Biochemist: The target is a pentapeptide repeat-containing protein from Enterobacterales.

Target sequence: MNSADLSKILEEHKVWITSIRESGSRANLCGANLCGANLCGANLCGANLPDLTFVILGEKYFISITNGEYVRAGCQNHTVEEWRKYSKQEIAEMDGRKALKFYPRLLSIIDFYLGAGEWPDWVKNDGEE

Starting minibinder: MEKPDPRLLYALEIYHELKRRGYRVKPAVFSRLDERTAEISINYTREKDDDREVYGFTIYRIEIEGDNLRAKRIYEREVN

Modelled complex:
Amino acid sequence: MNSADLSKILEEHKVWITSIRESGSRANLCGANLCGANLCGANLCGANLPDLTFVILGEKYFISITNGEYVRAGCQNHTVEEWRKYSKQEIAEMDGRKALKFYPRLLSIIDFYLGAGEWPDWVKNDGEE
Amino acid sequence: MEKPDPRLLYALEIYHELKRRGYRVKPAVFSRLDERTAEISINYTREKDDDREVYGFTIYRIEIEGDNLRAKRIYEREVN
Repeated sequence: MNSADLSKILEEHKVWITSIRESGSRANLCGANLCGANLCGANLCGANLPDLTFVILGEKYFISITNGEYVRAGCQNHTVEEWRKYSKQEIAEMDGRKALKFYPRLLSIIDFYLGAGEWPDWVKNDGEE
Repeated sequence: MEKPDPRLLYALEIYHELKRRGYRVKPAVFSRLDERTAEISINYTREKDDDREVYGFTIYRIEIEGDNLRAKRIYEREVN
């Protein structure tokens, strides 16, 4: 799916939401690849997405979890196992200080959705509790 | 440990409750709308009769009121 197609789908969906589901079209993003898409501020309430997809809107990054094993944050889509093993430098290379600040919250979200797991030592030692 | 939004936690309880009741939960979307209000939309299927599936879609609004959370189903539609 290209960005022009996605923009059109989201605009029709926005009309569907704001018209209280009387006009526009409900988004159908089943099978869509949303890597790199800027969905910040988009309302995907009610959208049809791929099966076993959980989307969280309103965080600093677009977050989705698919098949209970892949976690997307913004343009980064990695397994839960990978997310729990990144070094500080690797997270910083993703999106600098913004990524570093968000990373512990992302790990918390993963834990609540999928169950608790190990966190990298550098996150635990920095202790932003 | 930093905790996720309590409205997200409540939305996850709703999500898992539907699964426990035998609904096949398809995609779901949690949206933080403002400091008080969030919504979860849930697409699902369930069996009606024989092997026929009903496709459904529902939205719950979750609001912070004082120290409490309240959830209300604000939309539901099913098609055969």

Every structure and every effect on binding here is computed, not measured.

Consider Leu12Asn with Phe57Val. The binder's Leu12 lies against the target's Phe54, Phe112 and Tyr113, and its Phe57 against Trp16 and Gly46. Does the pair raise, lower or preserve predicted binding?

Structural biologist: It lowers it sharply, leaving no reliable docking. Polar asparagine probably suits that aromatic cluster poorly, but valine also removes a ring, so either could be responsible. The starting design remains our template.

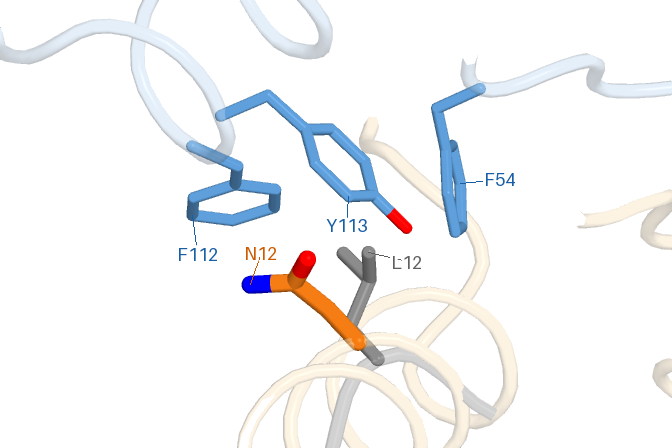
Leu12Asn beside the target's Phe54, Phe112 and Tyr113, with the old side chain gray, the new one orange and target residues blue. Only one of the repeated predictions is pictured each time, with dashes for its possible hydrogen bonds; a bond that most other predictions lack is treated as absent in the text.

Biochemist: Do Phe30Leu, Ile40Val and Tyr75Ile reduce the modelled hold? Phe30 pairs its backbone with the target's Val55 and Leu57 and touches Ile56. Ile40 meets target Phe54, and Tyr75 meets Arg21.

Structural biologist: Yes, the predicted hold is greatly reduced, and no convincing complex forms. All three side chains shrink, which may leave gaps, though their effects can't be separated.

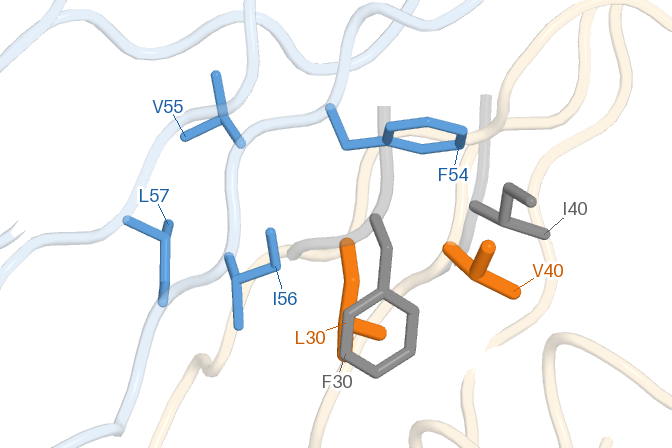
Phe30Leu and Ile40Val with target Phe54, Val55, Ile56 and Leu57.

Biochemist: Assume Pro27Leu is introduced, where the proline rests on the target's Leu49. Is binding predicted to drop?

Structural biologist: No, it's predicted to rise, and this mutant becomes the template. The binder shifts, Leu27 meets target Thr53, and binder Val25 and Lys26 gain backbone hydrogen bonds to Leu52, although some contacts elsewhere are lost. Replacing proline probably lets this strand pair further along the target's edge.

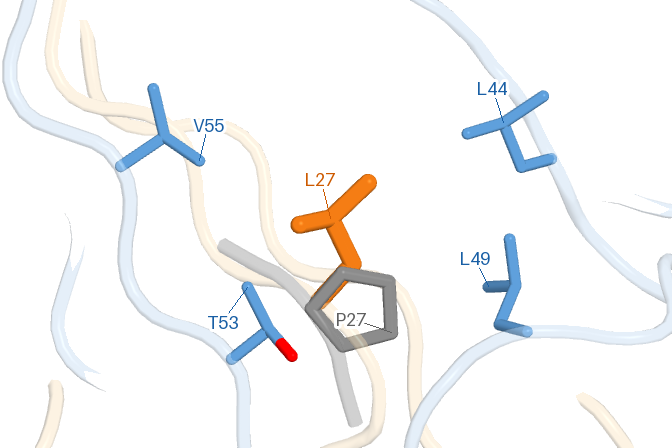
Pro27Leu, with the old binder laid onto the new pose, near target Leu44, Leu49, Thr53 and Val55.

Biochemist: Pro4 touches the target's Ser108 and Ile109, and Leu12 sits in the aromatic cluster. True or false: with Pro4Leu and Leu12Ile, predicted binding falls below the template's.

Structural biologist: False; it's predicted to bind better, and both mutations carry forward. Leu4 also reaches Arg105 and Phe112 on the target's helix, while Ile12 keeps the same aromatic partners. Broader coverage of the helix may help, but neither mutation is tested alone.

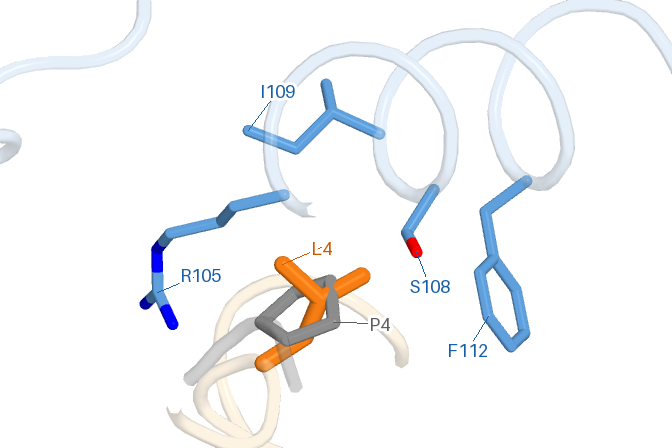
Pro4Leu with target Arg105, Ser108, Ile109 and Phe112.

Biochemist: Would one anticipate weaker predicted binding from Met1Asn, His16Arg and Ser31Tyr? Met1 touches the target's Pro104, His16 hydrogen-bonds to the Tyr113 backbone, and Ser31 touches Cys40.

Structural biologist: No, better binding is predicted, so all three join the template. Asn1 only grazes target Arg105, Arg16 bonds to the backbones of both Phe112 and Tyr113, and Tyr31 spreads over Cys40, Gly41 and Leu57. The longer donor and broader ring are both plausible contributors.

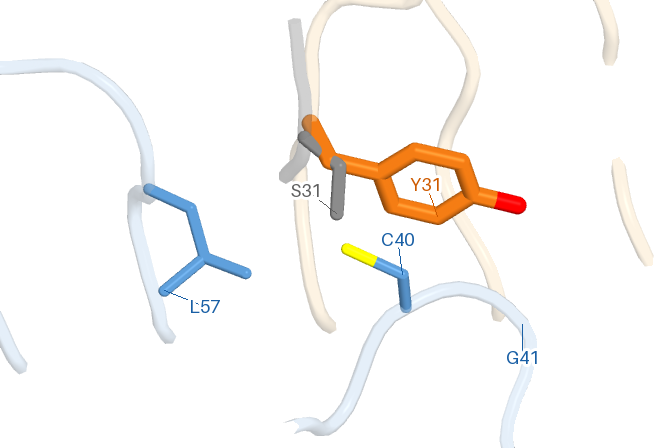
Ser31Tyr with target Cys40, Gly41 and Leu57.

Biochemist: Consider Leu27Phe with Val29Trp. In the template, Leu27 contacts the target's Leu34 and Thr53, and Val29 contacts Leu39, Val55 and Leu57. Does predicted binding rise, fall or hold?

Structural biologist: It falls, so the template stays. Phe27 trades Leu34 for Leu49, Pro50 and Val55. Trp29 gains Leu44 and a hydrogen bond to the Leu39 backbone but loses Leu57. Neighboring binder residues lose contacts too, suggesting that the rings together are too bulky.

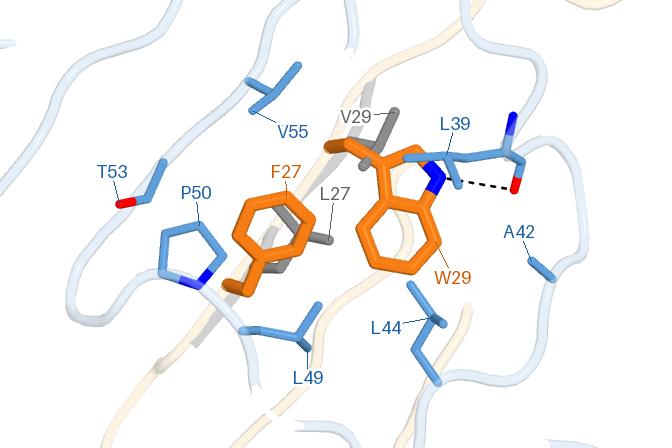
Leu27Phe and Val29Trp among target Leu39, Leu44, Leu49, Pro50, Thr53 and Val55.

Biochemist: Do Val29Arg, Phe30His and Asn80Trp loosen the modelled grip? Val29 and Phe30 lie along the target's Val55 to Leu57, while Asn80 just brushes Arg21.

Structural biologist: Yes, the predicted grip is far weaker, with no dependable placement. Charged and polar groups probably fit this hydrophobic stretch badly, although no single mutation can be blamed.

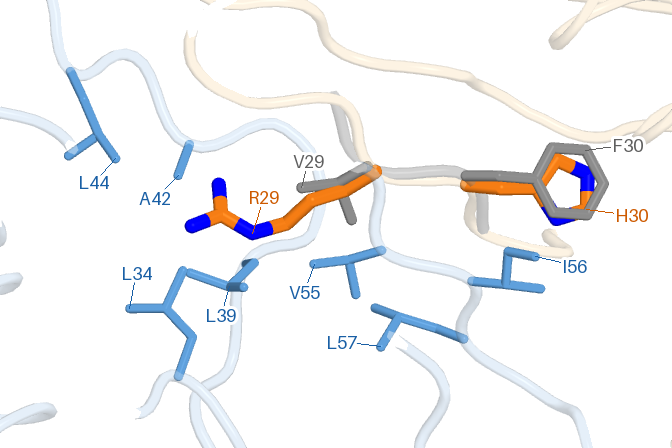
Val29Arg and Phe30His, with the mutant laid onto the earlier design's pose, near target Leu39, Val55, Ile56 and Leu57.

Biochemist: Assume Ala28Lys. The alanine pairs its backbone with the target's Thr53 and Val55 and touches Phe54. Is binding predicted to drop?

Structural biologist: Yes, it's predicted to drop steeply, and the mutant finds no credible pose. A long, charged side chain probably has no room beside Phe54, and may disrupt the strand pairing.

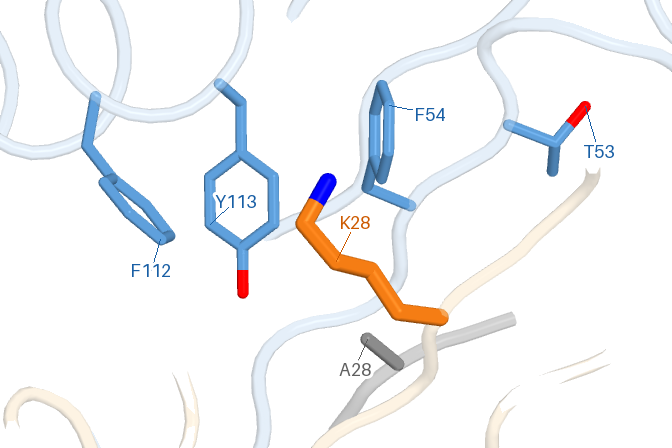
Ala28Lys with target Thr53, Phe54, Phe112 and Tyr113.

Biochemist: Phe30 leans on the target's Ile56, while binder Gly56 and Tyr75 only skim Cys45 and Asn43, respectively. True or false: Phe30Tyr, Gly56Ile and Tyr75Trp together weaken predicted binding.

Structural biologist: True, it's predicted to bind less well. Tyr30 keeps the backbone pairing and Ile56 contact and adds target Phe54, while the other two make no lasting contact. The contacts don't explain the decline.

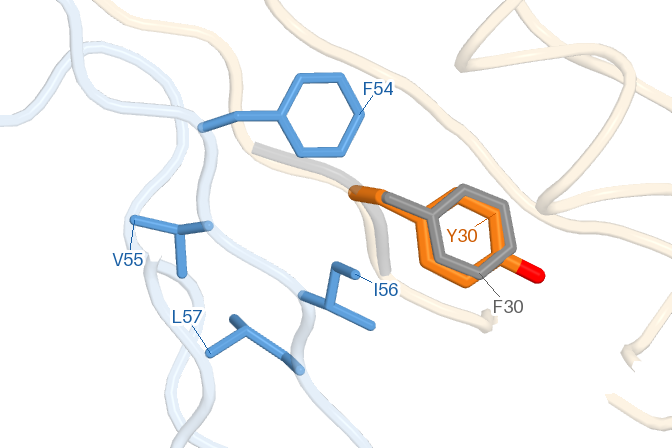
Phe30Tyr, with the old binder laid onto the new pose, beside target Phe54, Val55, Ile56 and Leu57.

Biochemist: Would one anticipate weaker predicted binding from Lys26Pro? The lysine touches the target's Leu49, forms a salt bridge with Asp51, and pairs its backbone with Leu52 and Thr53.

Structural biologist: Yes, weaker binding is predicted. Pro26 keeps Leu49 and stays paired in the model, but loses Asp51. The missing salt bridge is the likely cost, and proline generally suits strands poorly.

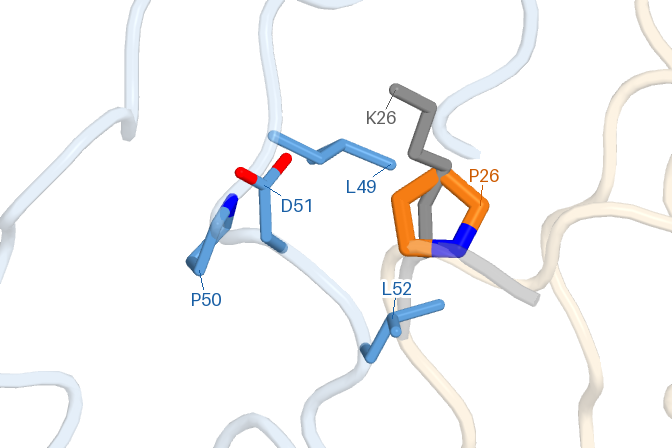
Lys26Pro with target Leu49, Pro50, Asp51 and Leu52.

Biochemist: Consider Leu8Lys, where the binder's helix meets the target's Ile56. Does it raise, lower or preserve predicted binding?

Structural biologist: It lowers it drastically, and no trustworthy complex emerges. Leucine probably shields Ile56 from water, whereas lysine would force a charge into that greasy contact.

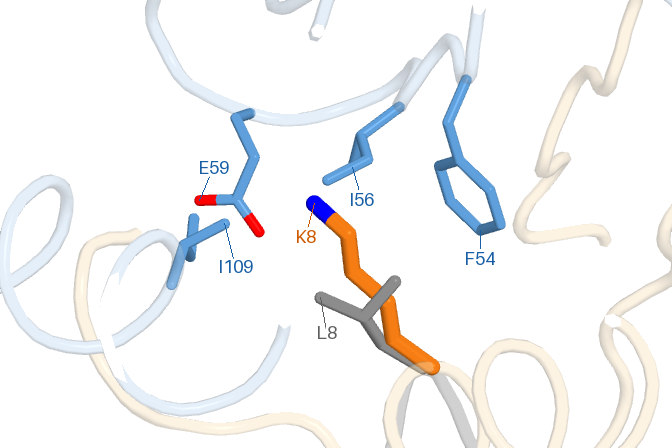
Leu8Lys, with the mutant laid onto the earlier design's pose, near target Phe54, Ile56, Glu59 and Ile109.

Biochemist: Do Ile12Leu, Tyr31Ser and Phe57Val reduce the modelled hold? Ile12 occupies the aromatic cluster, Tyr31 covers the target's Cys40, Gly41 and Leu57, and Phe57 now covers Gly41, Ala42 and Asn43.

Structural biologist: Yes, the predicted hold is much reduced. Leu12 keeps its partners, but Ser31 retains only target Leu57, and Val57 loses steady contact. Uncovering the target's loop seems the likeliest cause, though the mutations come together.

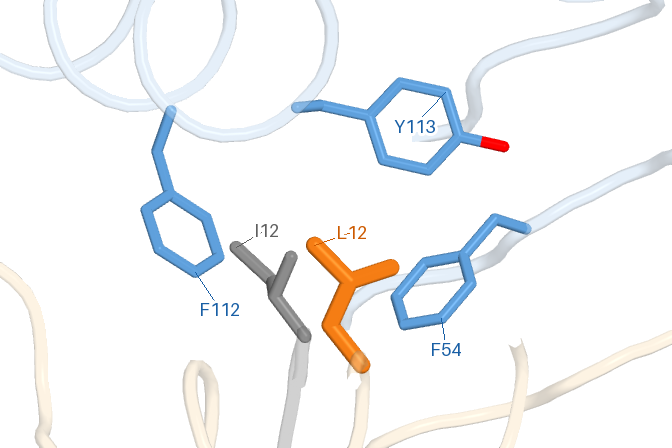
Ile12Leu with target Phe54, Phe112 and Tyr113.

Biochemist: Assume Phe30Ile, Tyr55Glu and Phe57Val. Phe30 sits by the target's Ile56, Tyr55 on Cys45 and Gly46, and Phe57 on Gly41 to Asn43. Is binding predicted to drop?

Structural biologist: Yes, it's predicted to drop a long way. Ile30 stays paired and touches target Phe54 and Ile56, but Glu55 and Val57 both lose touch with the loop. That again suggests flat rings suit this surface, without isolating either one.

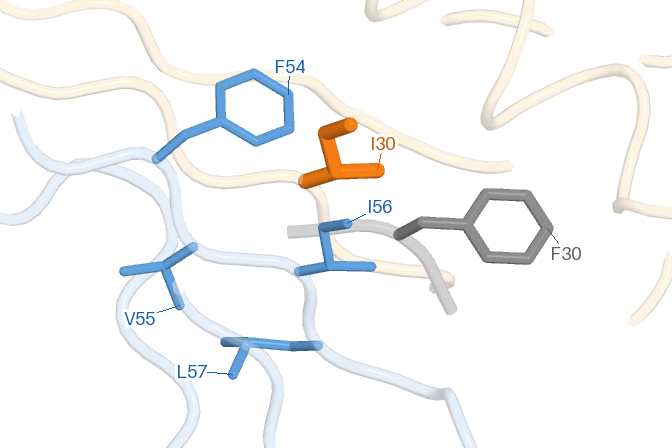
Phe30Ile with target Phe54, Val55, Ile56 and Leu57.

Biochemist: Leu27 contacts the target's Leu34 and Thr53. True or false: with Leu27Lys, predicted binding no longer matches the template's.

Structural biologist: True, it's predicted to bind less well. Lys27 gives up both partners to touch Leu49 and hydrogen-bond to its backbone. That apparently doesn't repay the lost packing. Given the proline and phenylalanine results, a medium aliphatic side chain seems to fit best.

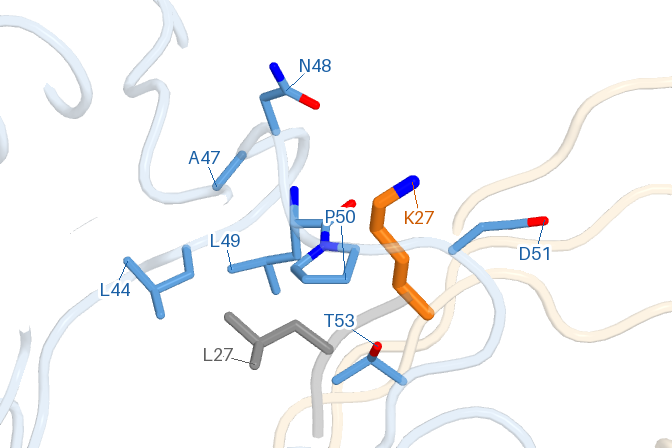
Leu27Lys near target Leu44, Leu49, Pro50, Asp51 and Thr53.

Biochemist: Would one anticipate weaker predicted binding from Asp5Arg, Phe30Tyr and Phe57Leu? Asp5 grazes the target's Arg105, Phe30 meets Ile56, and Phe57 spans Gly41 to Asn43.

Structural biologist: Yes, much weaker binding is predicted. Arg5 has no stable partner, Tyr30 again adds target Phe54, and Leu57 keeps only Asn43. Reduced loop coverage could matter, as could a positive charge near Arg105.

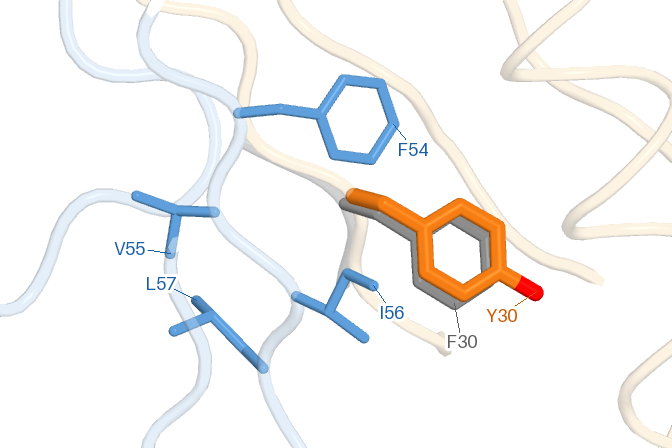
Phe30Tyr with target Phe54, Val55, Ile56 and Leu57.

Biochemist: Consider Tyr31His with Glu47Arg. Tyr31 covers the target's Cys40, Gly41 and Leu57, and Glu47 has no regular partner. Does predicted binding rise, fall or hold?

Structural biologist: It falls. His31 keeps Cys40 and Leu57 but misses Gly41, and Arg47 stays clear of the target. As with serine, a smaller side chain at 31 covers less, though the charge reversal may also contribute.

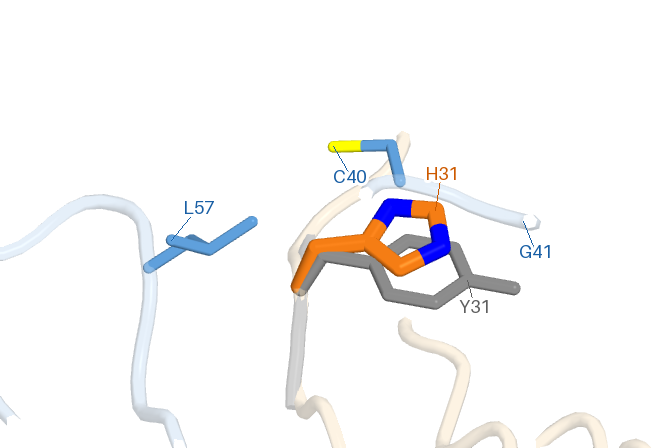
Tyr31His with target Cys40, Gly41 and Leu57.

Biochemist: Does Ile40Phe loosen the modelled grip? The isoleucine rests against the target's Phe54.

Structural biologist: Yes, the predicted grip is far weaker. Phe40 still touches Phe54, but binder Lys26 loses Leu49 and its backbone bond to Leu52, and Tyr31 loses Gly41. The larger ring probably nudges the paired strand out of position.

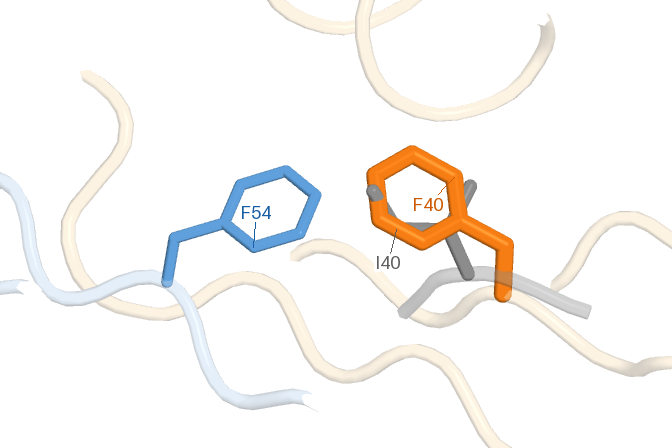
Ile40Phe with target Phe54.

Biochemist: Which design comes out best overall?

Structural biologist: The template carrying Met1Asn, Pro4Leu, Leu12Ile, His16Arg, Pro27Leu and Ser31Tyr. Its modelled interface is confident, and it is predicted to bind far better than the starting design.

Final sequence: NEKLDPRLLYAIEIYRELKRRGYRVKLAVFYRLDERTAEISINYTREKDDDREVYGFTIYRIEIEGDNLRAKRIYEREVN

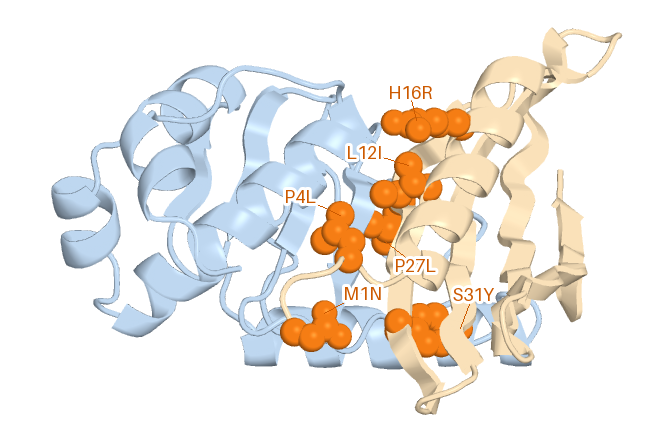
The whole final complex, with the target pale blue, the binder pale orange and side chains that differ from the start as orange spheres.

Biochemist: So what does this target want from a binder?

Structural biologist: The predictions favor a strand, binder residues 25 to 32, hydrogen-bonded along the target's Leu52 to Leu57. It does best with lysine at 26 for Asp51, leucine at 27, a small alanine at 28, valine at 29 and phenylalanine at 30.

Beside it, they favor aliphatic side chains at binder positions 4, 8, 12 and 40, covering the target's Phe54, Ile56 and the helix around Ile109 to Tyr113, with Arg16 bonding to that helix's backbone. Aromatic rings at 31, 55 and 57 cover the target's Cys40 to Gly46 loop, though the support for them and for positions 4, 12 and 16 comes from combined mutations.

They disfavor lysine at 8, 27 or 28, proline at 26 or 27, extra bulk at 40, and combinations that shrink the rings over the loop.